The binder covers a surface of helices, loops and a short strand on an anticodon-binding domain-containing protein from Coemansia sp. RSA 1591. A 65-residue minibinder, it meets this partly nonpolar, partly charged surface with its first two helices and the loop between them.

Target sequence: MGCYGIGVSRVLQAAAECSSSSRGLRWPVSIAPYLATLVPLNGNMEHATSVFATLSNICVDNVRVFADNVIVDDRSYLSPGFKLNDAQLLGIPITVVLGQKFKQSGHVEVQLRVPRLELGTCVAGVEVQGDGYEYKAFVHVDRLAEFLVGALEGQF

Starting binder sequence: MEELKELSILIREALKERSSYFSPPGSSGGRNIFFIRELLKSYREKGISIEEMIKKIKKYLKLNQ

Co-folded model of the target and the binder:
């Protein structure tokens, strides 16, 4: 298992993920400008405050990792595609989308832009997207905190 | 990488005006997120350096105080 040059490999991998990618910048969890962005779509802005509070109170290893680490895309005049493209462009590790499934059944869409090697405990229902650096899941809002704790375990 | 941490701090500073929202009332009205998105597009599409992005954000923040 490629143990030679572990320090060099990690530096090269981090540089490639941050400085050059067809997807743009992807921030390591440890230095991202924000850990999560919350993206309410199509009239779900009224629900943003409650979900923001849920995220802000999550504790991983007794640390409130999302405190002052969540930003909300409150631009209600923009199309869903525009807001989602901006979330991808910002490269923030976690995006929580309040879309159609939230209206229908209380499920949020969680997008994770975390290197495969840094993903925590195996989390059921996670779908691998693209080249294996992005993951997507639909999670009931009542289960969102436990889902993110499981996904981020050992990342801090 | 110190340049990446500096860029992150500057992006956060540009986006964090008075709240955890992109365009809160009484803020820049979304100008800052618009500036940041265009800068990140230039990085992705035109290959400008992280050092150049840092310079541009610093200039932007100085002029918009």
């Amino acid at each position: 298992m490629g143990c030679y040059g572990i320090g060099v490999s990690r530096v090269l991998q981090a540089a490639a993920e941050c400085s050059s990618s067809s997807r743009g910048l992807r921030w390591p969890v440890s230095i991202a400008p924000y850990l999560a962005t919350l993206v309410p779509l199509n009239g779900n802005m009224e629900h943003a405050t409650s979900v923001f509070a849920t995220l802000s109170n999550i504790c991983v290893d007794n640390v409130r990792v999302f405190a002052d680490n969540v930003i909300v895309d409150d631009r209600s005049y923009l199309s869903p595609g525009f807001k989602l493209n901006d979330a991808q462009l910002l490269g923030i590790p976690i995006t929580v989308v309040l879309g159609q499934k939230f209206k229908q059944s209380g499920h949020v869409e969680v997008q994770l832009r975390v290197p495969r090697l840094e993903l925590g405990t195996c989390v059921a229902g996670v779908e691998v997207q693209g080249d294996g650096y992005e993951y997507k899941a639909f999670v009931h809002v009542d289960r969102l905190a436990e889902f993110l704790v499981g996904a981020l375990e050992g990342q801090f | 990488m110190e340049e990446l941490k500096e860029l992150s701090i500057l992006i956060r500073e540009a986006l964090k005006e008075r709240s955890s929202y992109f365009s809160p009332p009484g803020s820049s009205g979304g100008r800052n997120i618009f500036f940041i998105r265009e800068l990140l597009k230039s990085y992705r599409e035109k290959g400008i350096s992280i050092e150049e992005m840092i310079k541009k954000i610093k200039k932007y923040l100085k002029l918009n105080q």

All structures and outcomes here are computed predictions, not measurements, and real binding may differ. Each trial modifies the working design, the best so far. Edited residues belong to the binder, and their contact partners to the target.

## Trial 1

Phe22→Tyr alters a loop residue whose backbone hydrogen-bonds to target Asp74. In helix 2, Leu40→Trp, Lys41→Gln and Arg44→Asp replace residues that together cover Arg23, Gly24, Leu89 and Leu90. Predicted binding is much weaker. Tyr22 reaches Met45, but the binder shifts and Gln41 loses contact. The bulk of Trp40 may help displace helix 2.

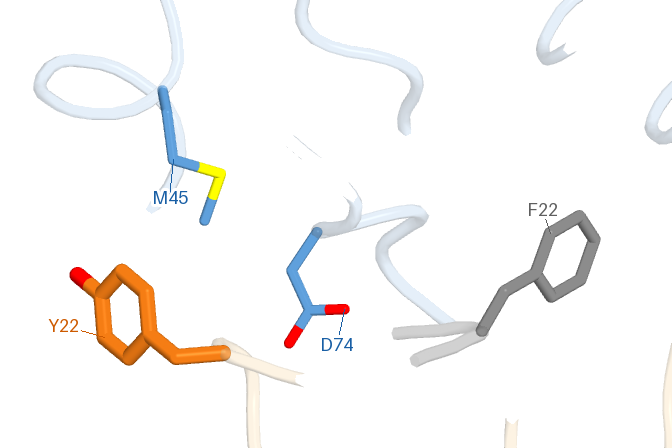
Phe22→Tyr near target Met45 and Asp74, with the old binder overlaid on the new pose (old side chain gray, new orange, target blue). The close-ups each come from a single predicted structure, whose polar contacts are dashed; only those that persist from model to model count as bonds in the text.

## Trial 2

The edits are Arg12→Phe, Leu15→Lys, Ser20→Glu and Tyr43→Asn. Arg12 hydrogen-bonds to target Pro33, Asp68 and Asn69, Ser20 to Val72, and Tyr43 to the backbone around Ser19; Leu15 touches Tyr34 and Ile71. The set is predicted to be strongly deleterious. No reliable pose emerges, plausibly in part because phenylalanine cannot supply arginine's hydrogen bonds.

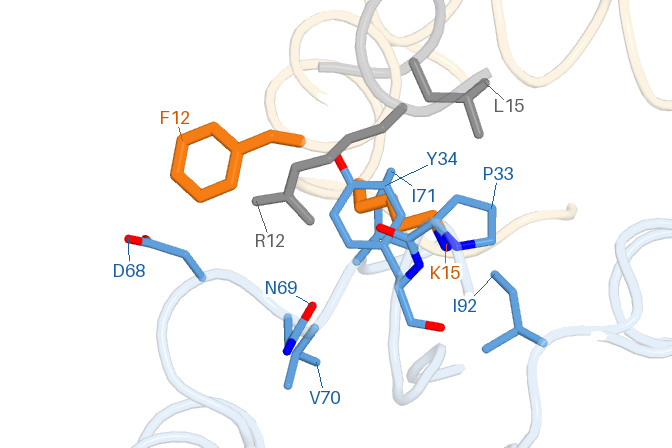
Arg12→Phe and Leu15→Lys overlaid on the earlier pose, near target Pro33, Tyr34, Asp68 and Asn69.

## Trial 3

Leu4→Met changes a helix 1 contact with target Cys18, while Tyr21→Leu, Phe22→Leu and Ser23→Thr change the loop lying against Val72 and Asp74. Predicted binding is weaker. Met4 reaches Leu25 and Trp27, but the binder shifts and all three loop residues disengage, which probably outweighs that gain.

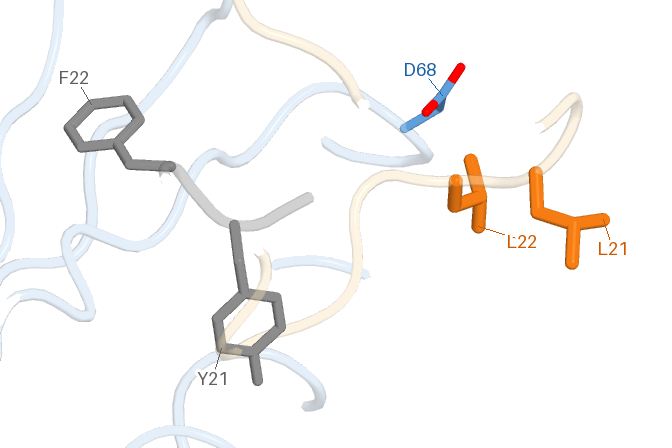
Tyr21→Leu and Phe22→Leu with target Asp68, the old binder overlaid on the new pose.

## Trial 4

This trial combines Arg18→Tyr, at the end of helix 1, with Tyr21→Pro, Phe22→Ser and Pro25→Arg in the loop. Tyr21 touches target Val72 and Phe22 bonds to Asp74; the others lack steady partners. The edits are predicted to stabilize the complex and are carried forward.

Tyr18 rests against Ile71 and takes over from binder Ser20 in pairing with the Val72 backbone. Pro21 meets Thr49 and Phe52. Strand pairing flanked by ring packing may seat this segment better, though no single edit can be credited.

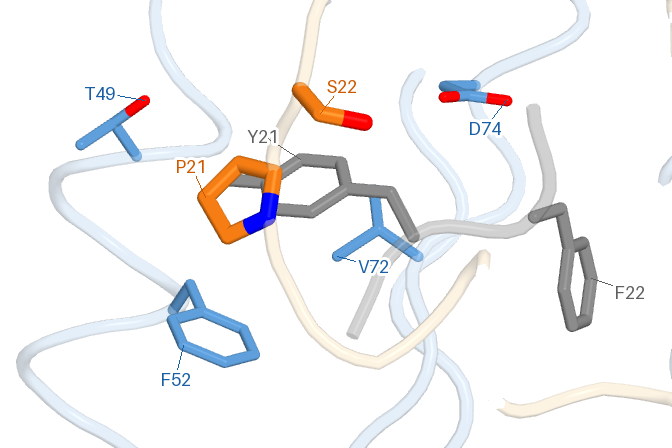
Tyr21→Pro and Phe22→Ser near target Thr49, Phe52, Val72 and Asp74, the old binder overlaid on the new pose.

## Trial 5

Ser22→His, at a loop position without steady contacts, accompanies Tyr43→Glu and Arg44→Leu. Tyr43 bonds to the backbone of target Cys18 and Ser19 and touches Leu25; Arg44 lies against Arg23 and Gly24. The combination is predicted to be deleterious. His22 finds Thr49 and Leu44 retains Gly24, but Glu43 holds nothing, suggesting that tyrosine's ring and hydroxyl matter.

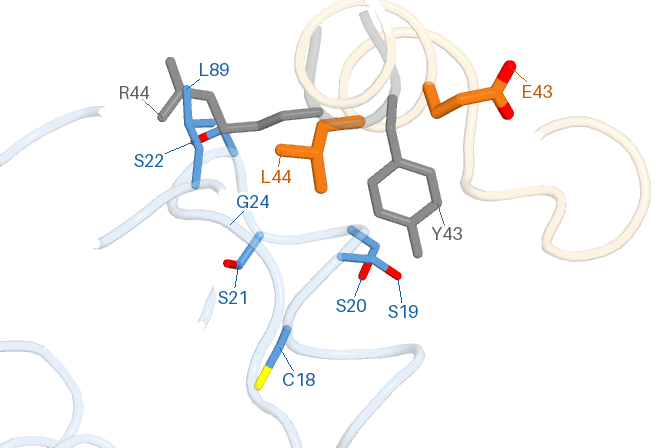
Arg44→Leu and Tyr43→Glu near target Cys18, Ser19, Gly24 and Leu89.

## Trial 6

Leu4→Met, Ile33→Val and Tyr43→Pro replace residues touching target Ala15, Arg75 and the Cys18 region, respectively. The complex is predicted to be greatly destabilized. Met4 moves to Trp27 and Val33 keeps Arg75, whereas Pro43 loses tyrosine's contacts. Proline, lacking an amide hydrogen, may also disturb helix 2.

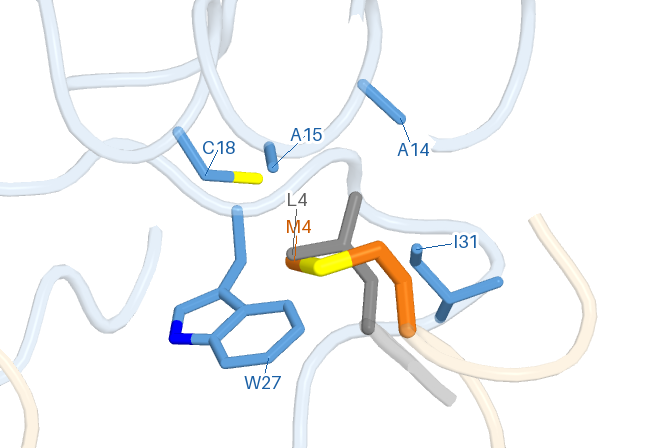
Leu4→Met near target Ala15, Cys18 and Trp27.

## Trial 7

Leu40→Ser shortens a side chain touching target Leu25 and Leu90, while Ser20→Lys and Lys59→Ile affect loop and helix 3 positions without steady partners. The set is predicted to be neutral and is not retained. Ser40 contacts Leu25 and hydrogen-bonds to the Leu89 backbone, perhaps offsetting the lost nonpolar bulk.

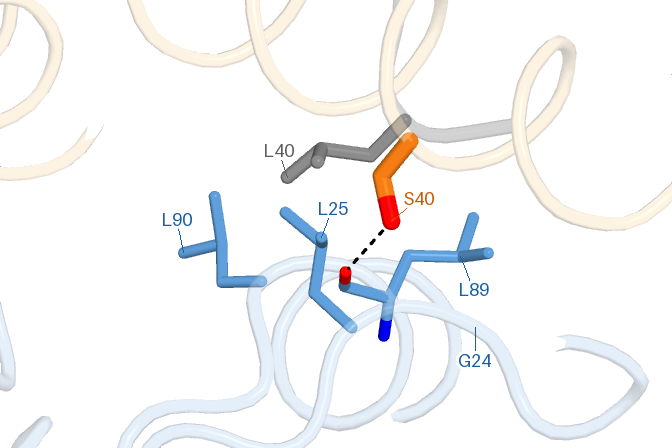
Leu40→Ser among target Gly24, Leu25, Leu89 and Leu90.

## Trial 8

The edits are Ser8→Ala, Ile9→Ala and Pro21→Tyr. In helix 1, Ser8 touches target Trp27 and bonds to the Ile31 backbone, while Ile9 has no steady partner; Pro21 meets Thr49 and Phe52. Predicted binding is far weaker. Ala8 touches Trp27 and Pro33 without the hydrogen bond, Tyr21 only grazes the target, and binder Tyr18 loses its strand pairing. Both lost bonds may contribute.

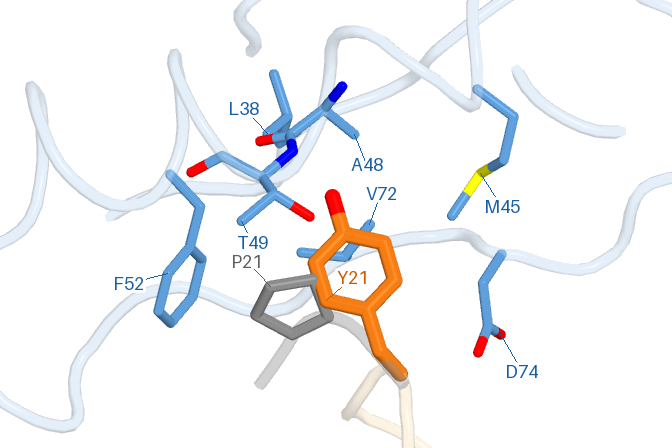
Pro21→Tyr near target Thr49, Phe52, Val72 and Asp74.

## Trial 9

Met1→Ile, Leu7→Phe, Ser8→Ala and Leu40→Phe come together. Met1 grazes target Val11, Leu7 and Ser8 lie against Trp27, and Leu40 touches Leu25 and Leu90. A strongly deleterious effect is predicted. Both phenylalanines keep those partners, but Ala8 cannot bond to Ile31 and binder Ile11 leaves Trp27. Added bulk apparently does not compensate.

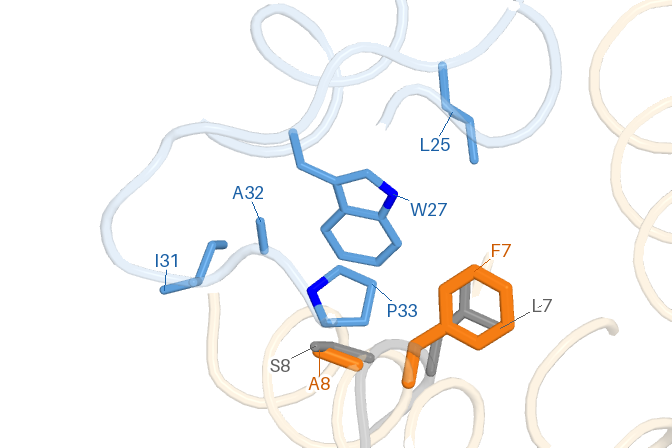
Ser8→Ala and Leu7→Phe near target Trp27, Ile31 and Pro33.

## Trial 10

Lys5→Arg, Leu15→Gln and Tyr43→Ile alter, respectively, a contact with target Ile31, light contacts around Tyr34, and bonds to Cys18 and Ser19. They are predicted to destabilize the complex substantially. Arg5 keeps Ile31, but Ile43 disengages, the pose shifts and binder Tyr18 leaves the strand. Losing Tyr43 is again a plausible cause.

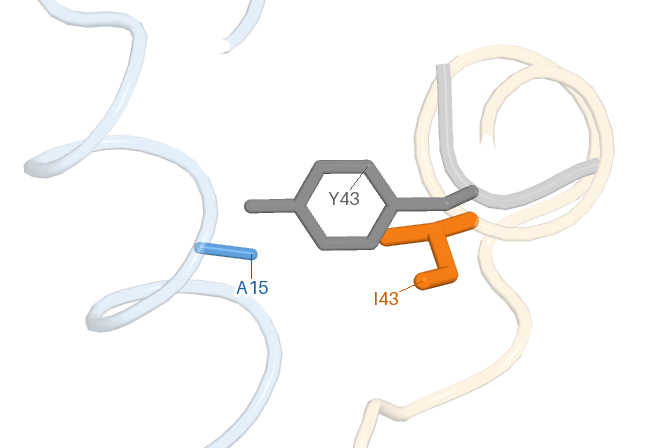
Tyr43→Ile with target Ala15, the old binder overlaid on the new pose.

## Trial 11

Ser19→Ala and Ser20→Lys in the loop join Ile33→Phe in helix 2. Ser19 brushes target Tyr34 and nearby residues, Ser20 has no steady partner, and Ile33 touches Arg75. Predicted binding is stronger, and all three edits enter the working design.

Phe33 spans Asp73, Arg75, Asp86 and Leu90, and neighboring binder Phe34 gains Arg75 and Tyr77. Ala19 settles against Tyr34, while Lys20 makes only glancing contacts. The broad ring probably fills space that isoleucine leaves open, although its effect is not isolated.

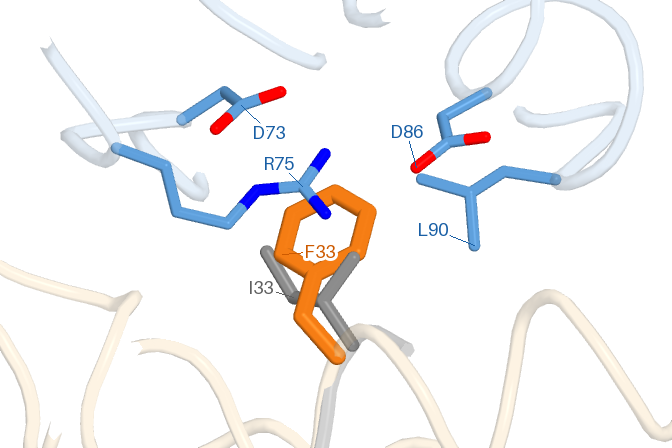
Ile33→Phe among target Asp73, Arg75, Asp86 and Leu90.

## Trial 12

Ser8→Ala and Ile11→Arg change residues facing target Trp27 and Pro33; Glu51→Lys lies in helix 3, without steady contacts. The set is predicted to be highly deleterious. Arg11 keeps its partners and bonds to the Leu90 backbone, but Ala8 forfeits the Ile31 bond. Placing charge against a nonpolar patch may add to the cost.

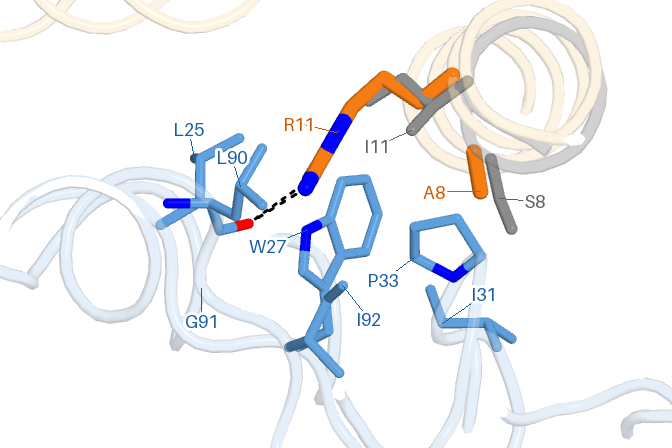
Ile11→Arg and Ser8→Ala near target Trp27, Ile31, Pro33 and Leu90.

## Trial 13

The edits are Ile11→Ala, Tyr18→Lys and Ala19→Asp. Ile11 touches target Trp27 and Pro33, Tyr18 holds Ile71, Val72 and Asp74, and Ala19 meets Tyr34. Much weaker binding is predicted. Ala11 retains only Pro33, and both newly charged residues lose contact as the binder shifts, suggesting that this region favors uncharged packing.

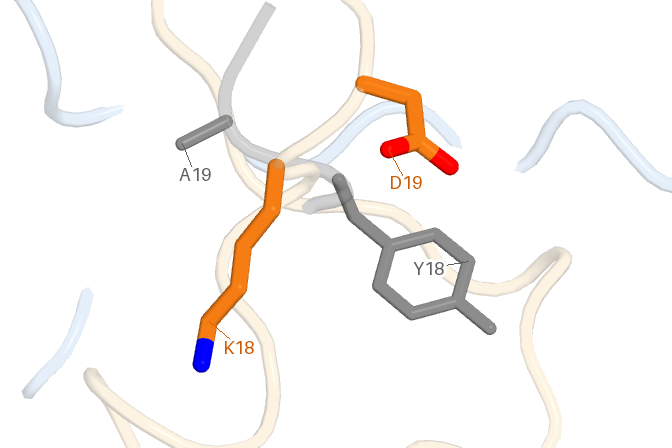
Tyr18→Lys and Ala19→Asp, the old binder overlaid on the new pose, with no target residue close enough to draw.

## Trial 14

Ser8→Arg and Phe33→Met replace the residue bonded to target Ile31 and the ring beside Arg75; Leu15→Ala and Lys20→Arg alter glancing contacts. These edits are predicted to destabilize the complex. Arg8 bonds to the Ala32 backbone, Met33 merely brushes Leu90, and binder Ser28 replaces Tyr18 on the target strand. The shifted pose seems not to repay the lost aromatic packing.

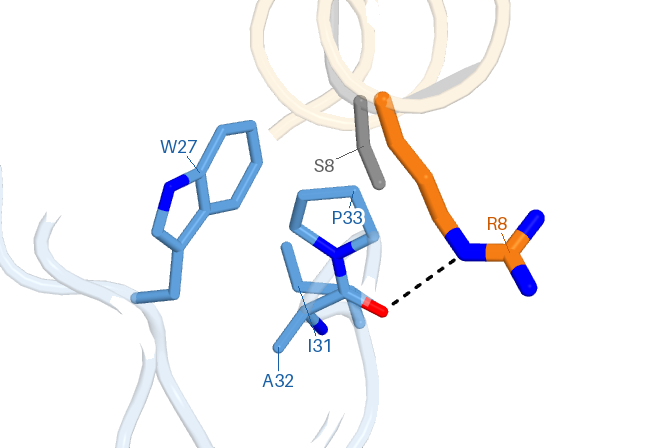
Ser8→Arg near target Trp27, Ile31, Ala32 and Pro33.

## Trial 15

This trial makes Lys5→Leu, Leu15→Arg, Ser22→Met and Phe34→Leu. Lys5 touches target Ile31, Leu15 grazes Tyr34, Ser22 meets Asp74, and Phe34 covers Arg75, Tyr77, Leu78 and Phe82. Predicted binding weakens sharply. Leu5 and Arg15 contact Ile31 and Tyr34, but Met22 and Leu34 disengage. The pose shifts, bringing binder Arg37 near target Arg75, so repulsion may compound the lost packing.

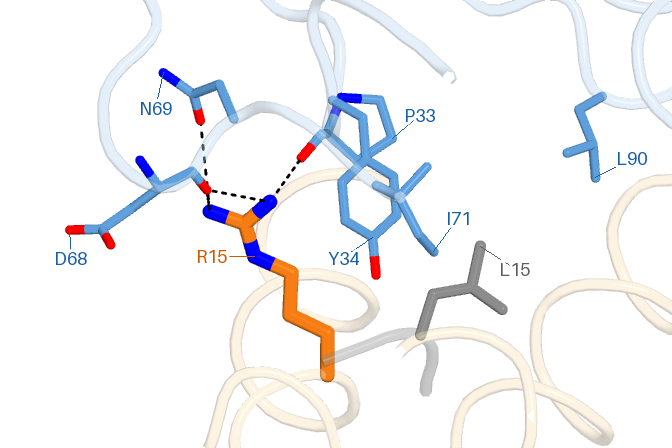
Leu15→Arg near target Tyr34, Ile71 and Leu90.

## Trial 16

Lys16→Pro, Phe33→Asp and Arg44→Gln affect a light contact with target Tyr34, the ring against Asp73 and Asp86, and packing around Arg23, respectively. They are predicted to be severely deleterious. The binder cannot be placed reliably, so contacts offer no explanation. Asp33 might repel the target aspartates, and proline might distort helix 1.

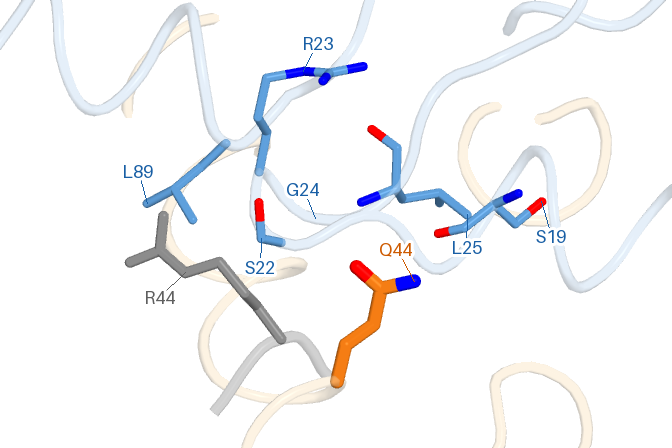
Arg44→Gln overlaid on the earlier pose, near target Ser22, Arg23, Gly24 and Leu89.

## Trial 17

Met1→Leu, Tyr18→Ser and Leu40→Lys change the lightly engaged first residue, the partner of target Val72, and a contact with Leu90. A large destabilization is predicted. Yet Leu1 touches Val11, Ser18 preserves strand pairing, and Lys40 bonds to the Leu89 and Leu90 backbones. The contacts explain little, though losing the ring or partly burying lysine could be costly.

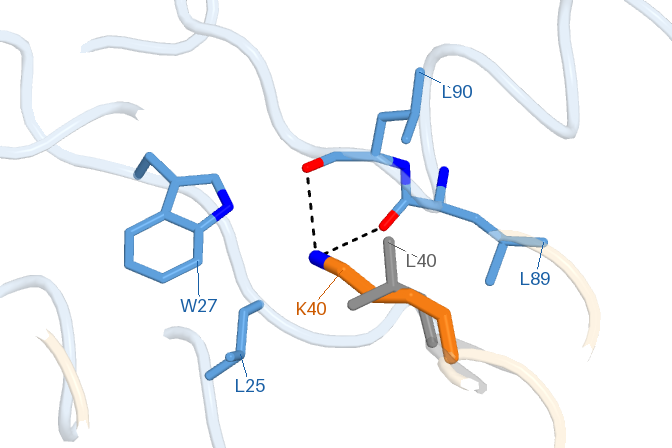
Leu40→Lys among target Leu25, Trp27, Leu89 and Leu90.

## Trial 18

Ser8→Phe and Ile11→Ala reshape the face against target Trp27 and Pro33, while Leu40→Trp enlarges the residue beside Leu90. Predicted binding is much weaker. Trp40 gains contacts, including Leu25 and Trp27, but Phe8 lacks the Ile31 hydrogen bond and Ala11 scarcely reaches Trp27. A poorer fit of helix 1 may dominate.

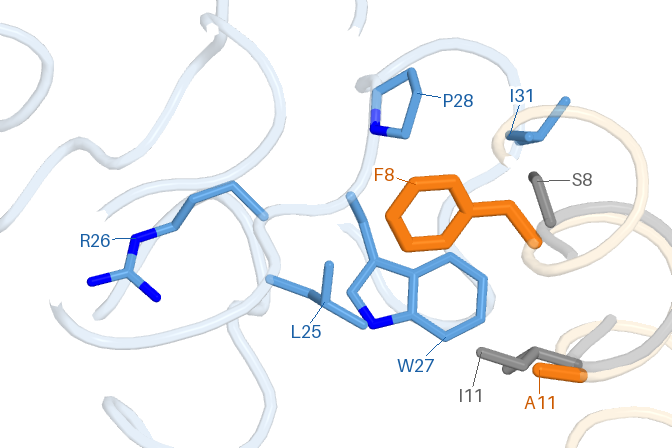
Ser8→Phe and Ile11→Ala near target Leu25, Trp27 and Ile31.

## The resulting design

The best design comes from trial 11 and is predicted to bind more strongly than the start. It carries Arg18→Tyr, Ser19→Ala, Ser20→Lys, Tyr21→Pro, Phe22→Ser, Pro25→Arg and Ile33→Phe, and its interface is modeled with confidence.

Final binder sequence: MEELKELSILIREALKEYAKPSSPRGSSGGRNFFFIRELLKSYREKGISIEEMIKKIKKYLKLNQ

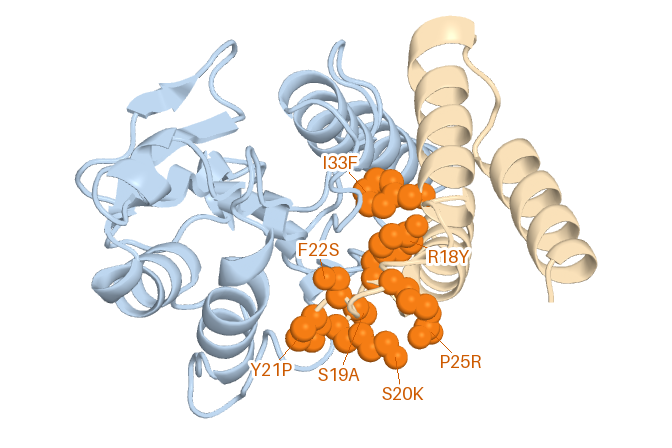
The final complex, with the target pale blue, the binder pale orange and side chains differing from the start as orange spheres.

Because edits come in groups, preferences at individual positions are inferences. On binder helix 1, the predictions favor nonpolar Leu7 and Ile11 against target Trp27, a small hydrogen-bonding Ser8 at the Ile31 backbone, and Arg12 bonding to Pro33, Asp68 and Asn69. Further along, they favor aromatic Tyr18 on the target strand, small Ala19 against Tyr34, and Pro21 against Thr49 and Phe52.

On binder helix 2, they favor aromatic Phe33 and Phe34 around target Arg75, and Tyr43 bonding to the target Ser19 backbone. Binder Arg37, never edited, forms a salt bridge with Asp86, and binder Arg44 covers the loop around target Arg23. Binder position 40 accommodates leucine or serine. The predictions disfavor sets that replace Ser8 or Tyr43, put an aromatic residue or lysine at position 40, introduce charge at 11, 15, 19 or 33, or place proline within either contacting helix.